# Side-chain substitutions in a minibinder for Drosophila odorant-binding protein 69a

The surface covered by this binder on Drosophila odorant-binding protein 69a was a patch of helices and loops, rich in valines and interspersed with polar and charged side chains. The 88-residue minibinder lay against it with its second and third helices.

Target sequence: MYSKTLGLTLALLVLCSAITPHQAWEIPDVVRKQVKKLHARCITTTGVSEELVSQAHKGDLPNDQTFKCFLHCMFEMVGLIDSDNVMHLESLVDVLPVEIHSKILNLVDACGTKKGVDGCDTAYQSVQCYIKTDGPFIKAAVDDLLG

Starting binder: NRRGRRFRRGLLRLYRRLMRHIDDPRIRRQFRKFFDFIFDILDDIGDTMNAESARFIIRMIRGFIKQFRGYHAYRQFRRAFRRFVRAV

A model of the two together, with the target as the first chain:
Amino acid sequence: MYSKTLGLTLALLVLCSAITPHQAWEIPDVVRKQVKKLHARCITTTGVSEELVSQAHKGDLPNDQTFKCFLHCMFEMVGLIDSDNVMHLESLVDVLPVEIHSKILNLVDACGTKKGVDGCDTAYQSVQCYIKTDGPFIKAAVDDLLG
Amino acid sequence: NRRGRRFRRGLLRLYRRLMRHIDDPRIRRQFRKFFDFIFDILDDIGDTMNAESARFIIRMIRGFIKQFRGYHAYRQFRRAFRRFVRAV
Repeated sequence: MYSKTLGLTLALLVLCSAITPHQAWEIPDVVRKQVKKLHARCITTTGVSEELVSQAHKGDLPNDQTFKCFLHCMFEMVGLIDSDNVMHLESLVDVLPVEIHSKILNLVDACGTKKGVDGCDTAYQSVQCYIKTDGPFIKAAVDDLLG
Repeated sequence: NRRGRRFRRGLLRLYRRLMRHIDDPRIRRQFRKFFDFIFDILDDIGDTMNAESARFIIRMIRGFIKQFRGYHAYRQFRRAFRRFVRAV
């Protein structure tokens, strides 16, 4: 009685999990794999500690130069910040599902580029603005890419 | 597979065509870094290239090229990109 009902409930939960935001982003597994490799490469390049990266995943961006440069490294390597330190989040509109275009464009409209003292600080201040504008969306995006 | 080899050859030709129109060393470095990331994706795909992955990569390149709408060689970038898409 309880076991049969639990079995059907679990099956429904698994099916709902398959339709989660992860699936809605439609990013190929090979691209996700390369983003994870880039994440590791940027840790090595900047020397940022895994503790600081873990803190940032919780929504608390550490005010630390190695972390700021880690963010810059990630954006630069995927082509979302240019050589003049201008953010180009709008480029994601060409690759991501139409359902999330308005959220990306809202971030662009609200934040633009938050110019700092250098590229690392610019990336840091821009992400602070993104989290302030739509923290849940940023959390979902990071979880989808880095899982 | 044959699709992956054709895609890689097309991407190399696209990269060479784009770089011919860029003399600013900062912009050349920006293109080099982005295309290195794309080539790394192709290396992971290896012999398993499929139409879905190819279309996604094409969209990534299109989004990147659009950042240069104000650059004097933008028309040449668009032409090279269209030629690439037709070839793959």

All structures and outcomes here were predicted by computation, not measured, and real binding may differ. Substitutions always refer to the binder, and each variant was made from the running best, initially the starting design.

## 1. I41A

Binder Ile41, on helix 2, rested against target Val31 and Gln34. Relative to the running best, I41A made a poorer predicted binder and was dropped. Alanine still reached Gln34 but not Val31, suggesting that a longer nonpolar side chain was needed to cover that valine.

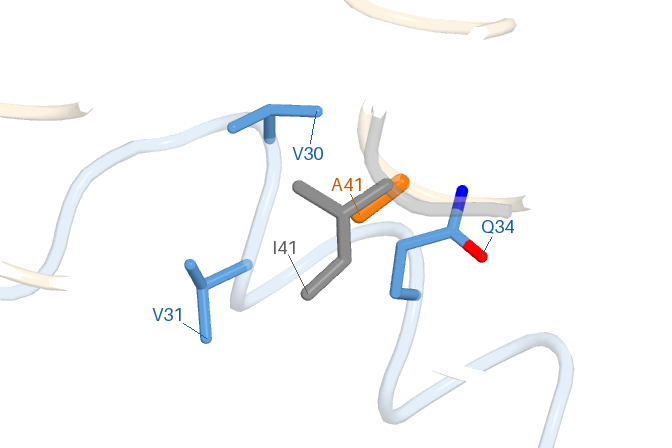
I41A beside target Val30, Val31 and Gln34, with the old side chain gray, the new one orange and target residues blue. Here and below, any dashes link polar atoms that lie close in one sampled model; some don't hold up in repeat predictions, and the text doesn't count them.

## 2. I41D

I41D put a carboxylate in place of the same isoleucine, opposite target Val31 and Gln34. This variant was modelled as much the weaker binder. Aspartate hydrogen-bonded to Gln34 and paired with target Lys37, but these gains probably could not repay losing Val31 and partly burying a charge.

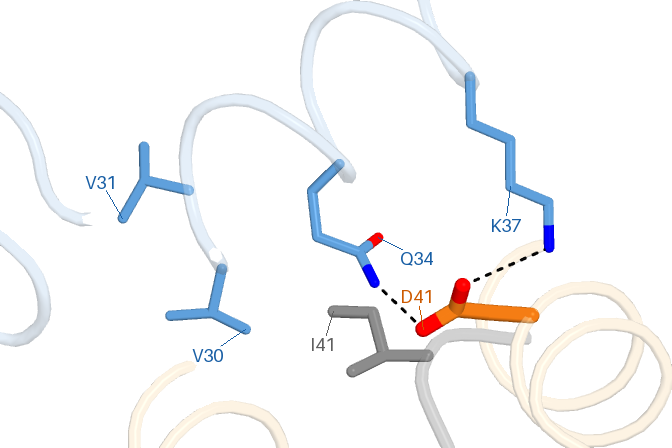
I41D with target Val30, Val31, Gln34 and Lys37.

## 3. I45R+S53F

Binder Ile45, on helix 2, touched target Val30, while Ser53, on helix 3, only grazed target Pro28 and Val30. With I45R+S53F in place, the binder was expected to bind about the same, and neither substitution was kept. Arginine preserved the Val30 contact, and phenylalanine settled against Pro28 and Val30. Both may have been neutral, or their effects may have cancelled.

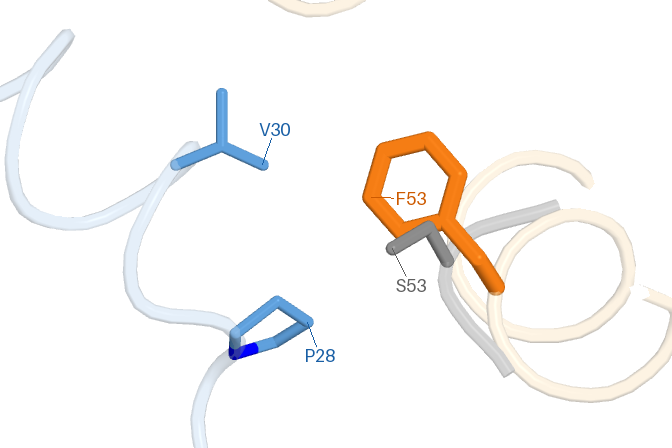
S53F with target Pro28 and Val30.

## 4. D40Q+M60V

Binder Asp40, on helix 2, contacted target Gln34 and formed a salt bridge with target Arg41; Met60, on helix 3, lay against target Val95. D40Q+M60V was predicted to leave the binder far less able to bind. Glutamine reduced the salt bridge to a hydrogen bond, and valine still touched Val95. The shorter, branched valine may have fitted poorly, but the pair did not separate the effects.

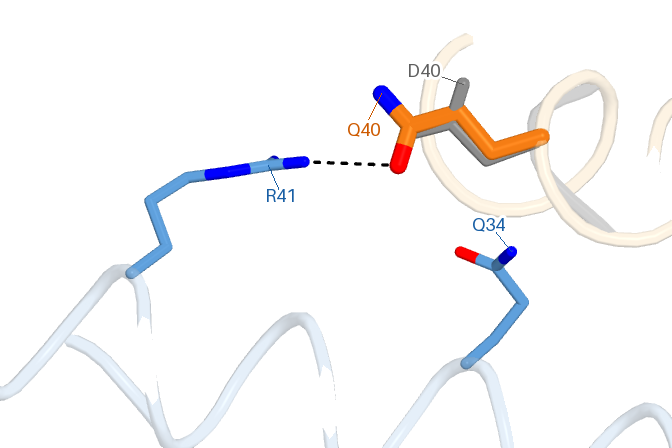
D40Q with target Gln34 and Arg41.

## 5. S53H

S53H replaced the binder serine that skimmed target Pro28 and Val30. The computed effect was favorable for binding, and this variant became the running best. Histidine itself made only glancing contact with those residues, although binder Ile41 now reached Val30. A small shift in packing may have helped, but the contacts gave no firm explanation.

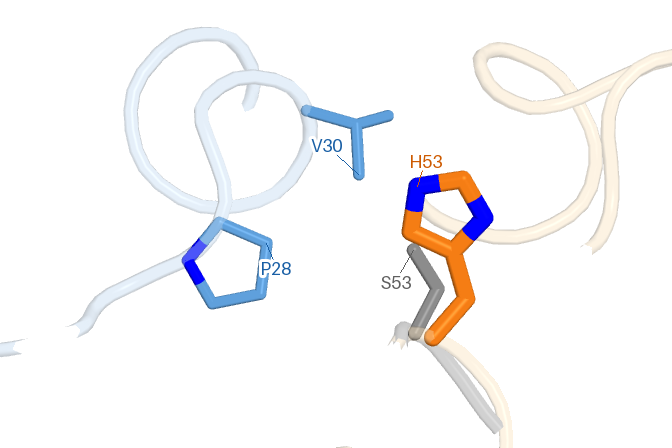
S53H with target Pro28 and Val30.

## 6. H53I

H53I exchanged the new histidine, at the fringe of target Pro28 and Val30, for isoleucine. It made a binder predicted to be equivalent to the running best, so histidine stayed. Isoleucine sat more fully against both residues, which suggested that extra nonpolar contact at this edge brought little benefit.

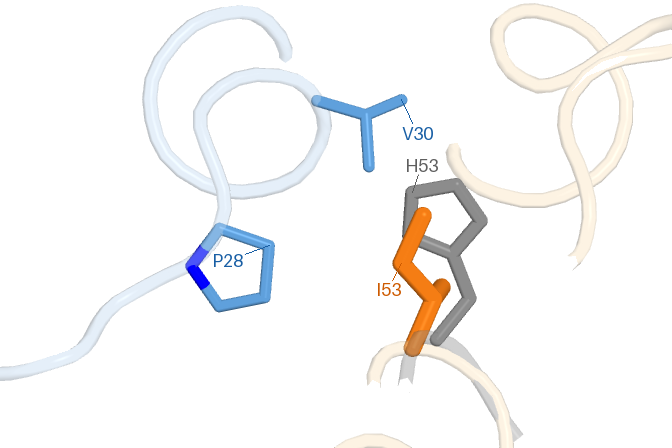
H53I with target Pro28 and Val30.

## 7. F56Y

Binder Phe56, on helix 3, nestled among target Ile27, Pro28, Val31 and Val95. The F56Y variant was modelled as neither stronger nor weaker, and was not retained. Tyrosine kept those contacts and hydrogen-bonded to the Val95 backbone, while binder Arg59 lost its own bond there. Preserved ring packing and an exchange of hydrogen bonds could account for the tie.

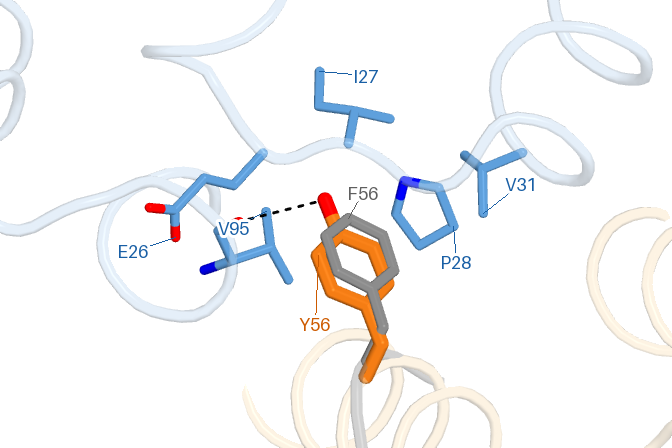
F56Y with target Glu26, Ile27, Pro28, Val31 and Val95.

## 8. M60I

M60I changed only the binder methionine lying against target Val95. With isoleucine in place, the binder was expected to bind worse. The Val95 contact survived, but binder Phe37 left target Gln34, and binder Arg62 lost its salt bridge to target Asp94. Like valine, isoleucine branches close to the backbone and may have seated the helix less comfortably than flexible methionine.

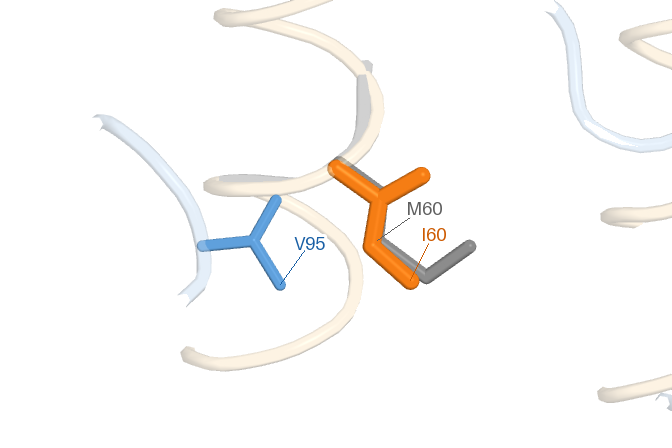
M60I with target Val95.

## 9. R26Y+D40L

On helix 2, binder Arg26 and Asp40 formed salt bridges with target Asp84 and Arg41, respectively. R26Y+D40L was predicted to leave the binder less able to bind. Both bridges disappeared: tyrosine merely brushed target Ser83, while leucine maintained contact with target Gln34. Lost charge pairing was a plausible cause, though neither substitution was tested alone.

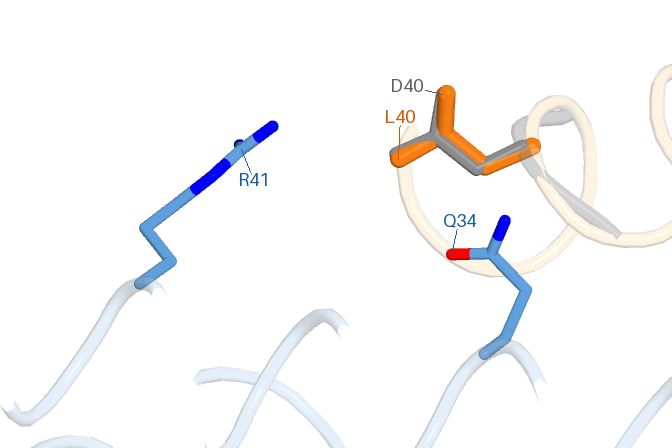
D40L with target Gln34 and Arg41.

## 10. H21Y

H21Y altered binder helix 1, where His21 had no lasting contact with the target. The computed effect on binding was neutral, and histidine was retained. Tyrosine also stayed clear of the target, so the position was probably too remote for this exchange to matter.

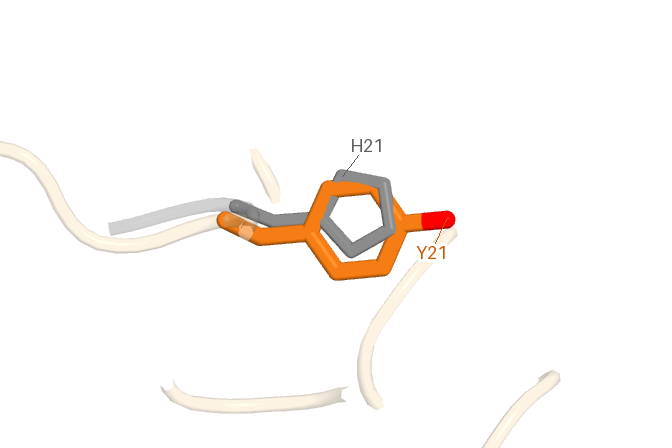
H21Y, with no target residue near enough to be drawn.

## 11. L42V

Binder Leu42 sat on helix 2 without steadily touching the target. Relative to the running best, L42V made a better predicted binder and was carried forward with S53H. Valine likewise made no steady contact, but binder Asp44 gained a salt bridge to target Lys33, while binder Asp40 and Ile41 withdrew from target Gln34 and Val30, respectively. The benefit was presumably indirect, perhaps through a change in how the helix sat.

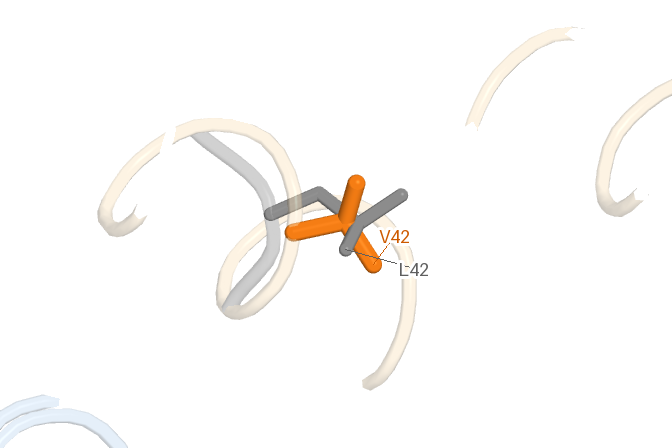
L42V, with no target residue within drawing range.

## 12. G63Q

Binder Gly63, on helix 3, hydrogen-bonded through its backbone to target Ser91. The G63Q variant was modelled as a far weaker binder than the running best. Glutamine touched Ser91 and bonded to target Asp94, but the backbone bond vanished, as did the packing and salt bridge between binder Lys66 and Asp94. The long side chain probably crowded a spot where the helices approached closely.

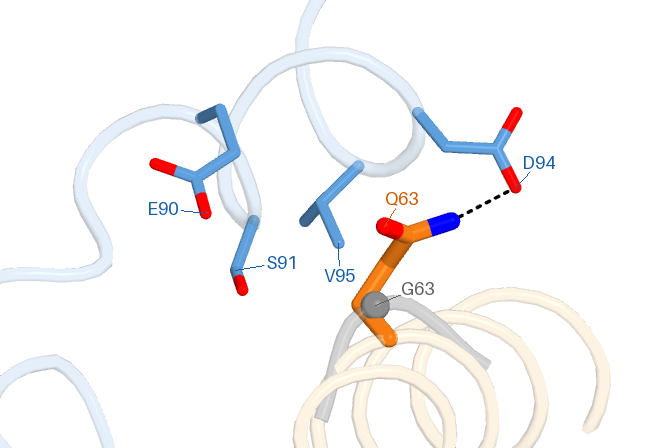
G63Q with target Glu90, Ser91, Asp94 and Val95.

## 13. R59V

Binder Arg59, on helix 3, lay along target Asp94 and hydrogen-bonded to the backbone of both Asp94 and Val95. With R59V in place, the binder was expected to bind much worse. Valine touched both residues without bonding to either, and binder Lys66 lost its packing against Asp94. Nonpolar contact apparently could not replace arginine's reach and hydrogen-bond donors.

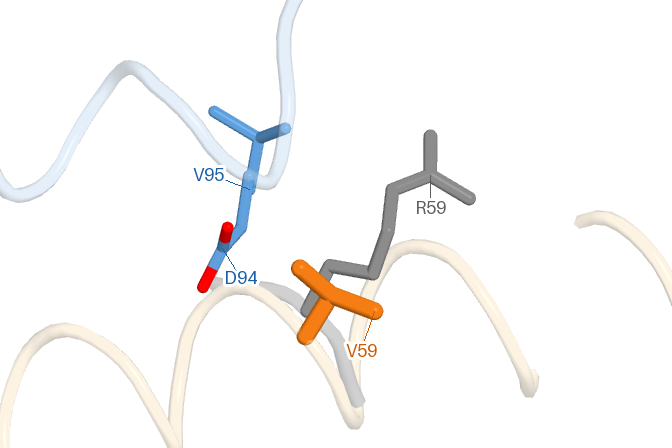
R59V with target Asp94 and Val95.

## 14. I27H

Binder Ile27, on helix 2, made only slight contact with target Ser83. I27H was predicted to leave the binder about as able to bind as before, and was not adopted. Histidine just grazed target Ser83 and Asp84, so neither side chain seemed engaged enough to contribute much.

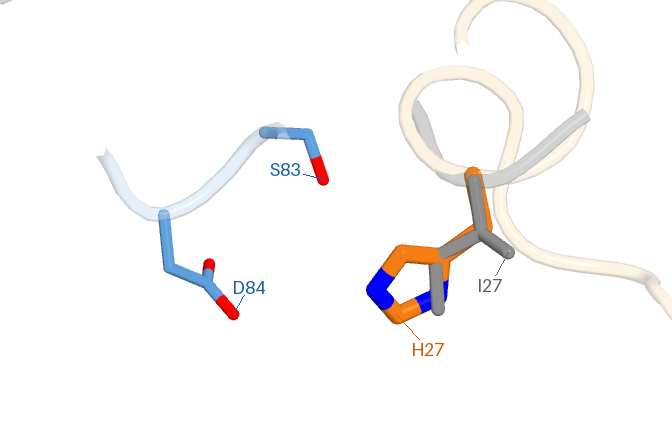
I27H with target Ser83 and Asp84.

## 15. D40A+I45L

D40A+I45L replaced the binder aspartate paired with target Arg41 and the isoleucine resting on target Val30. The computed effect was favorable, and both substitutions joined the running best. Alanine gave up the salt bridge and lightly brushed target Gln34; leucine held on to Val30, which binder Ile41 also regained. The bridge was evidently dispensable here. Better packing or the greater helix propensity of both new residues may have helped, but neither could be credited alone.

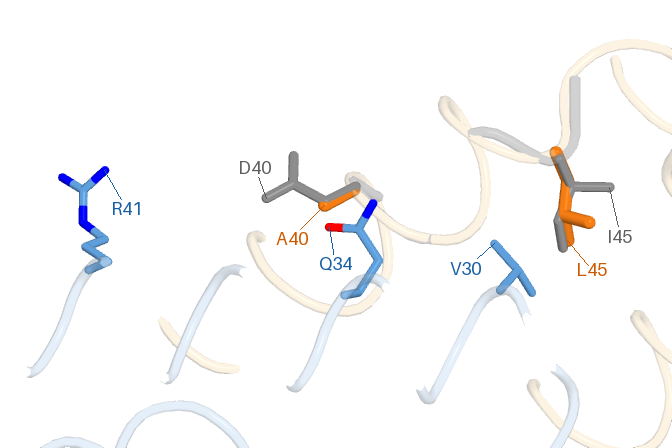
D40A+I45L with target Val30, Gln34 and Arg41.

## 16. G63A

G63A added a methyl group to the binder glycine whose backbone bonded to target Ser91. It made an equivalent binder in the prediction, so glycine remained. Alanine traded that bond for packing against Ser91. Binder Arg59 and Lys66 lost some contact with target Asp94, but the Lys66 salt bridge survived. There appeared to be room for a methyl group, though not for glutamine.

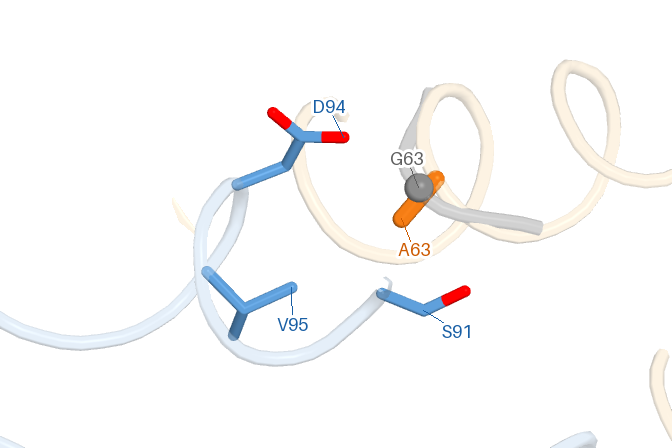
G63A with target Ser91, Asp94 and Val95.

## 17. F37V

Binder Phe37, on helix 2, spanned target Gln34, Val35, Leu38 and Val78. The F37V variant was modelled as by far the weaker binder. Valine kept Leu38 and picked up target Met77 but lost the rest. It was probably too small to fill the largely hydrophobic space between the target helices.

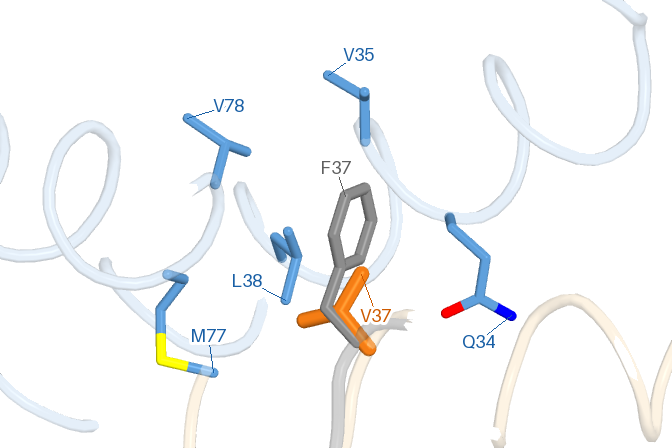
F37V with target Gln34, Val35, Leu38, Met77 and Val78.

## 18. Q30K

Binder Gln30, on helix 2, leaned on target Asp82 and hydrogen-bonded to the backbone and side chain of target Ser83. With Q30K in place, the binder was expected to bind much worse. Lysine still touched this loop and formed a salt bridge with target Glu76, but the Ser83 bonds were gone. The loop seemed to suit an amide, which can both donate and accept hydrogen bonds, better than a positive charge.

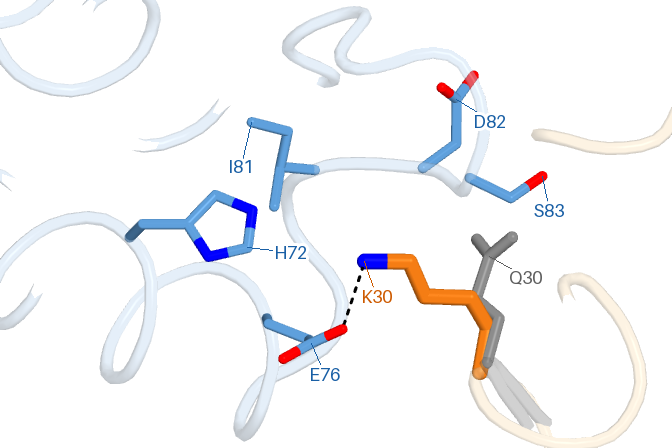
Q30K with target His72, Glu76, Ile81, Asp82 and Ser83.

## What the predictions favored

The best design overall carried D40A+L42V+I45L+S53H. Its interface was modelled with confidence, and it was predicted to bind far better than the starting design.

Final binder: NRRGRRFRRGLLRLYRRLMRHIDDPRIRRQFRKFFDFIFAIVDDLGDTMNAEHARFIIRMIRGFIKQFRGYHAYRQFRRAFRRFVRAV

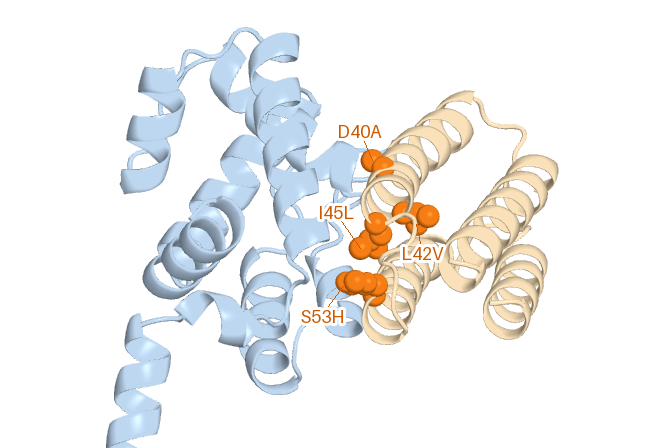
The final complex, with the target pale blue, the binder pale orange and the side chains that differ from the start as orange spheres.

The predictions favored substantial nonpolar side chains over the target's valines: an aromatic ring at binder position 37, isoleucine at 41, unbranched methionine at 60, and phenylalanine or tyrosine at 56. Around these, they favored binder Gln30 bonding to target Ser83, binder Arg59 reaching the backbone of target Asp94 and Val95, and glycine or alanine at binder position 63. Binder Arg26, Lys33 and Lys66 paired with target Asp84, Glu76 and Asp94, respectively, though none was varied alone.

The gains came at the margins and away from direct contact, with histidine at binder position 53 (isoleucine did about as well), valine at 42, and alanine at 40 together with leucine at 45. The predictions disfavored shrinking binder Phe37 or Ile41, placing an acid at 41, branching near the backbone at 60, adding a long side chain at 63, and trading the hydrogen bonds of Gln30 or Arg59 for a salt bridge or nonpolar contact.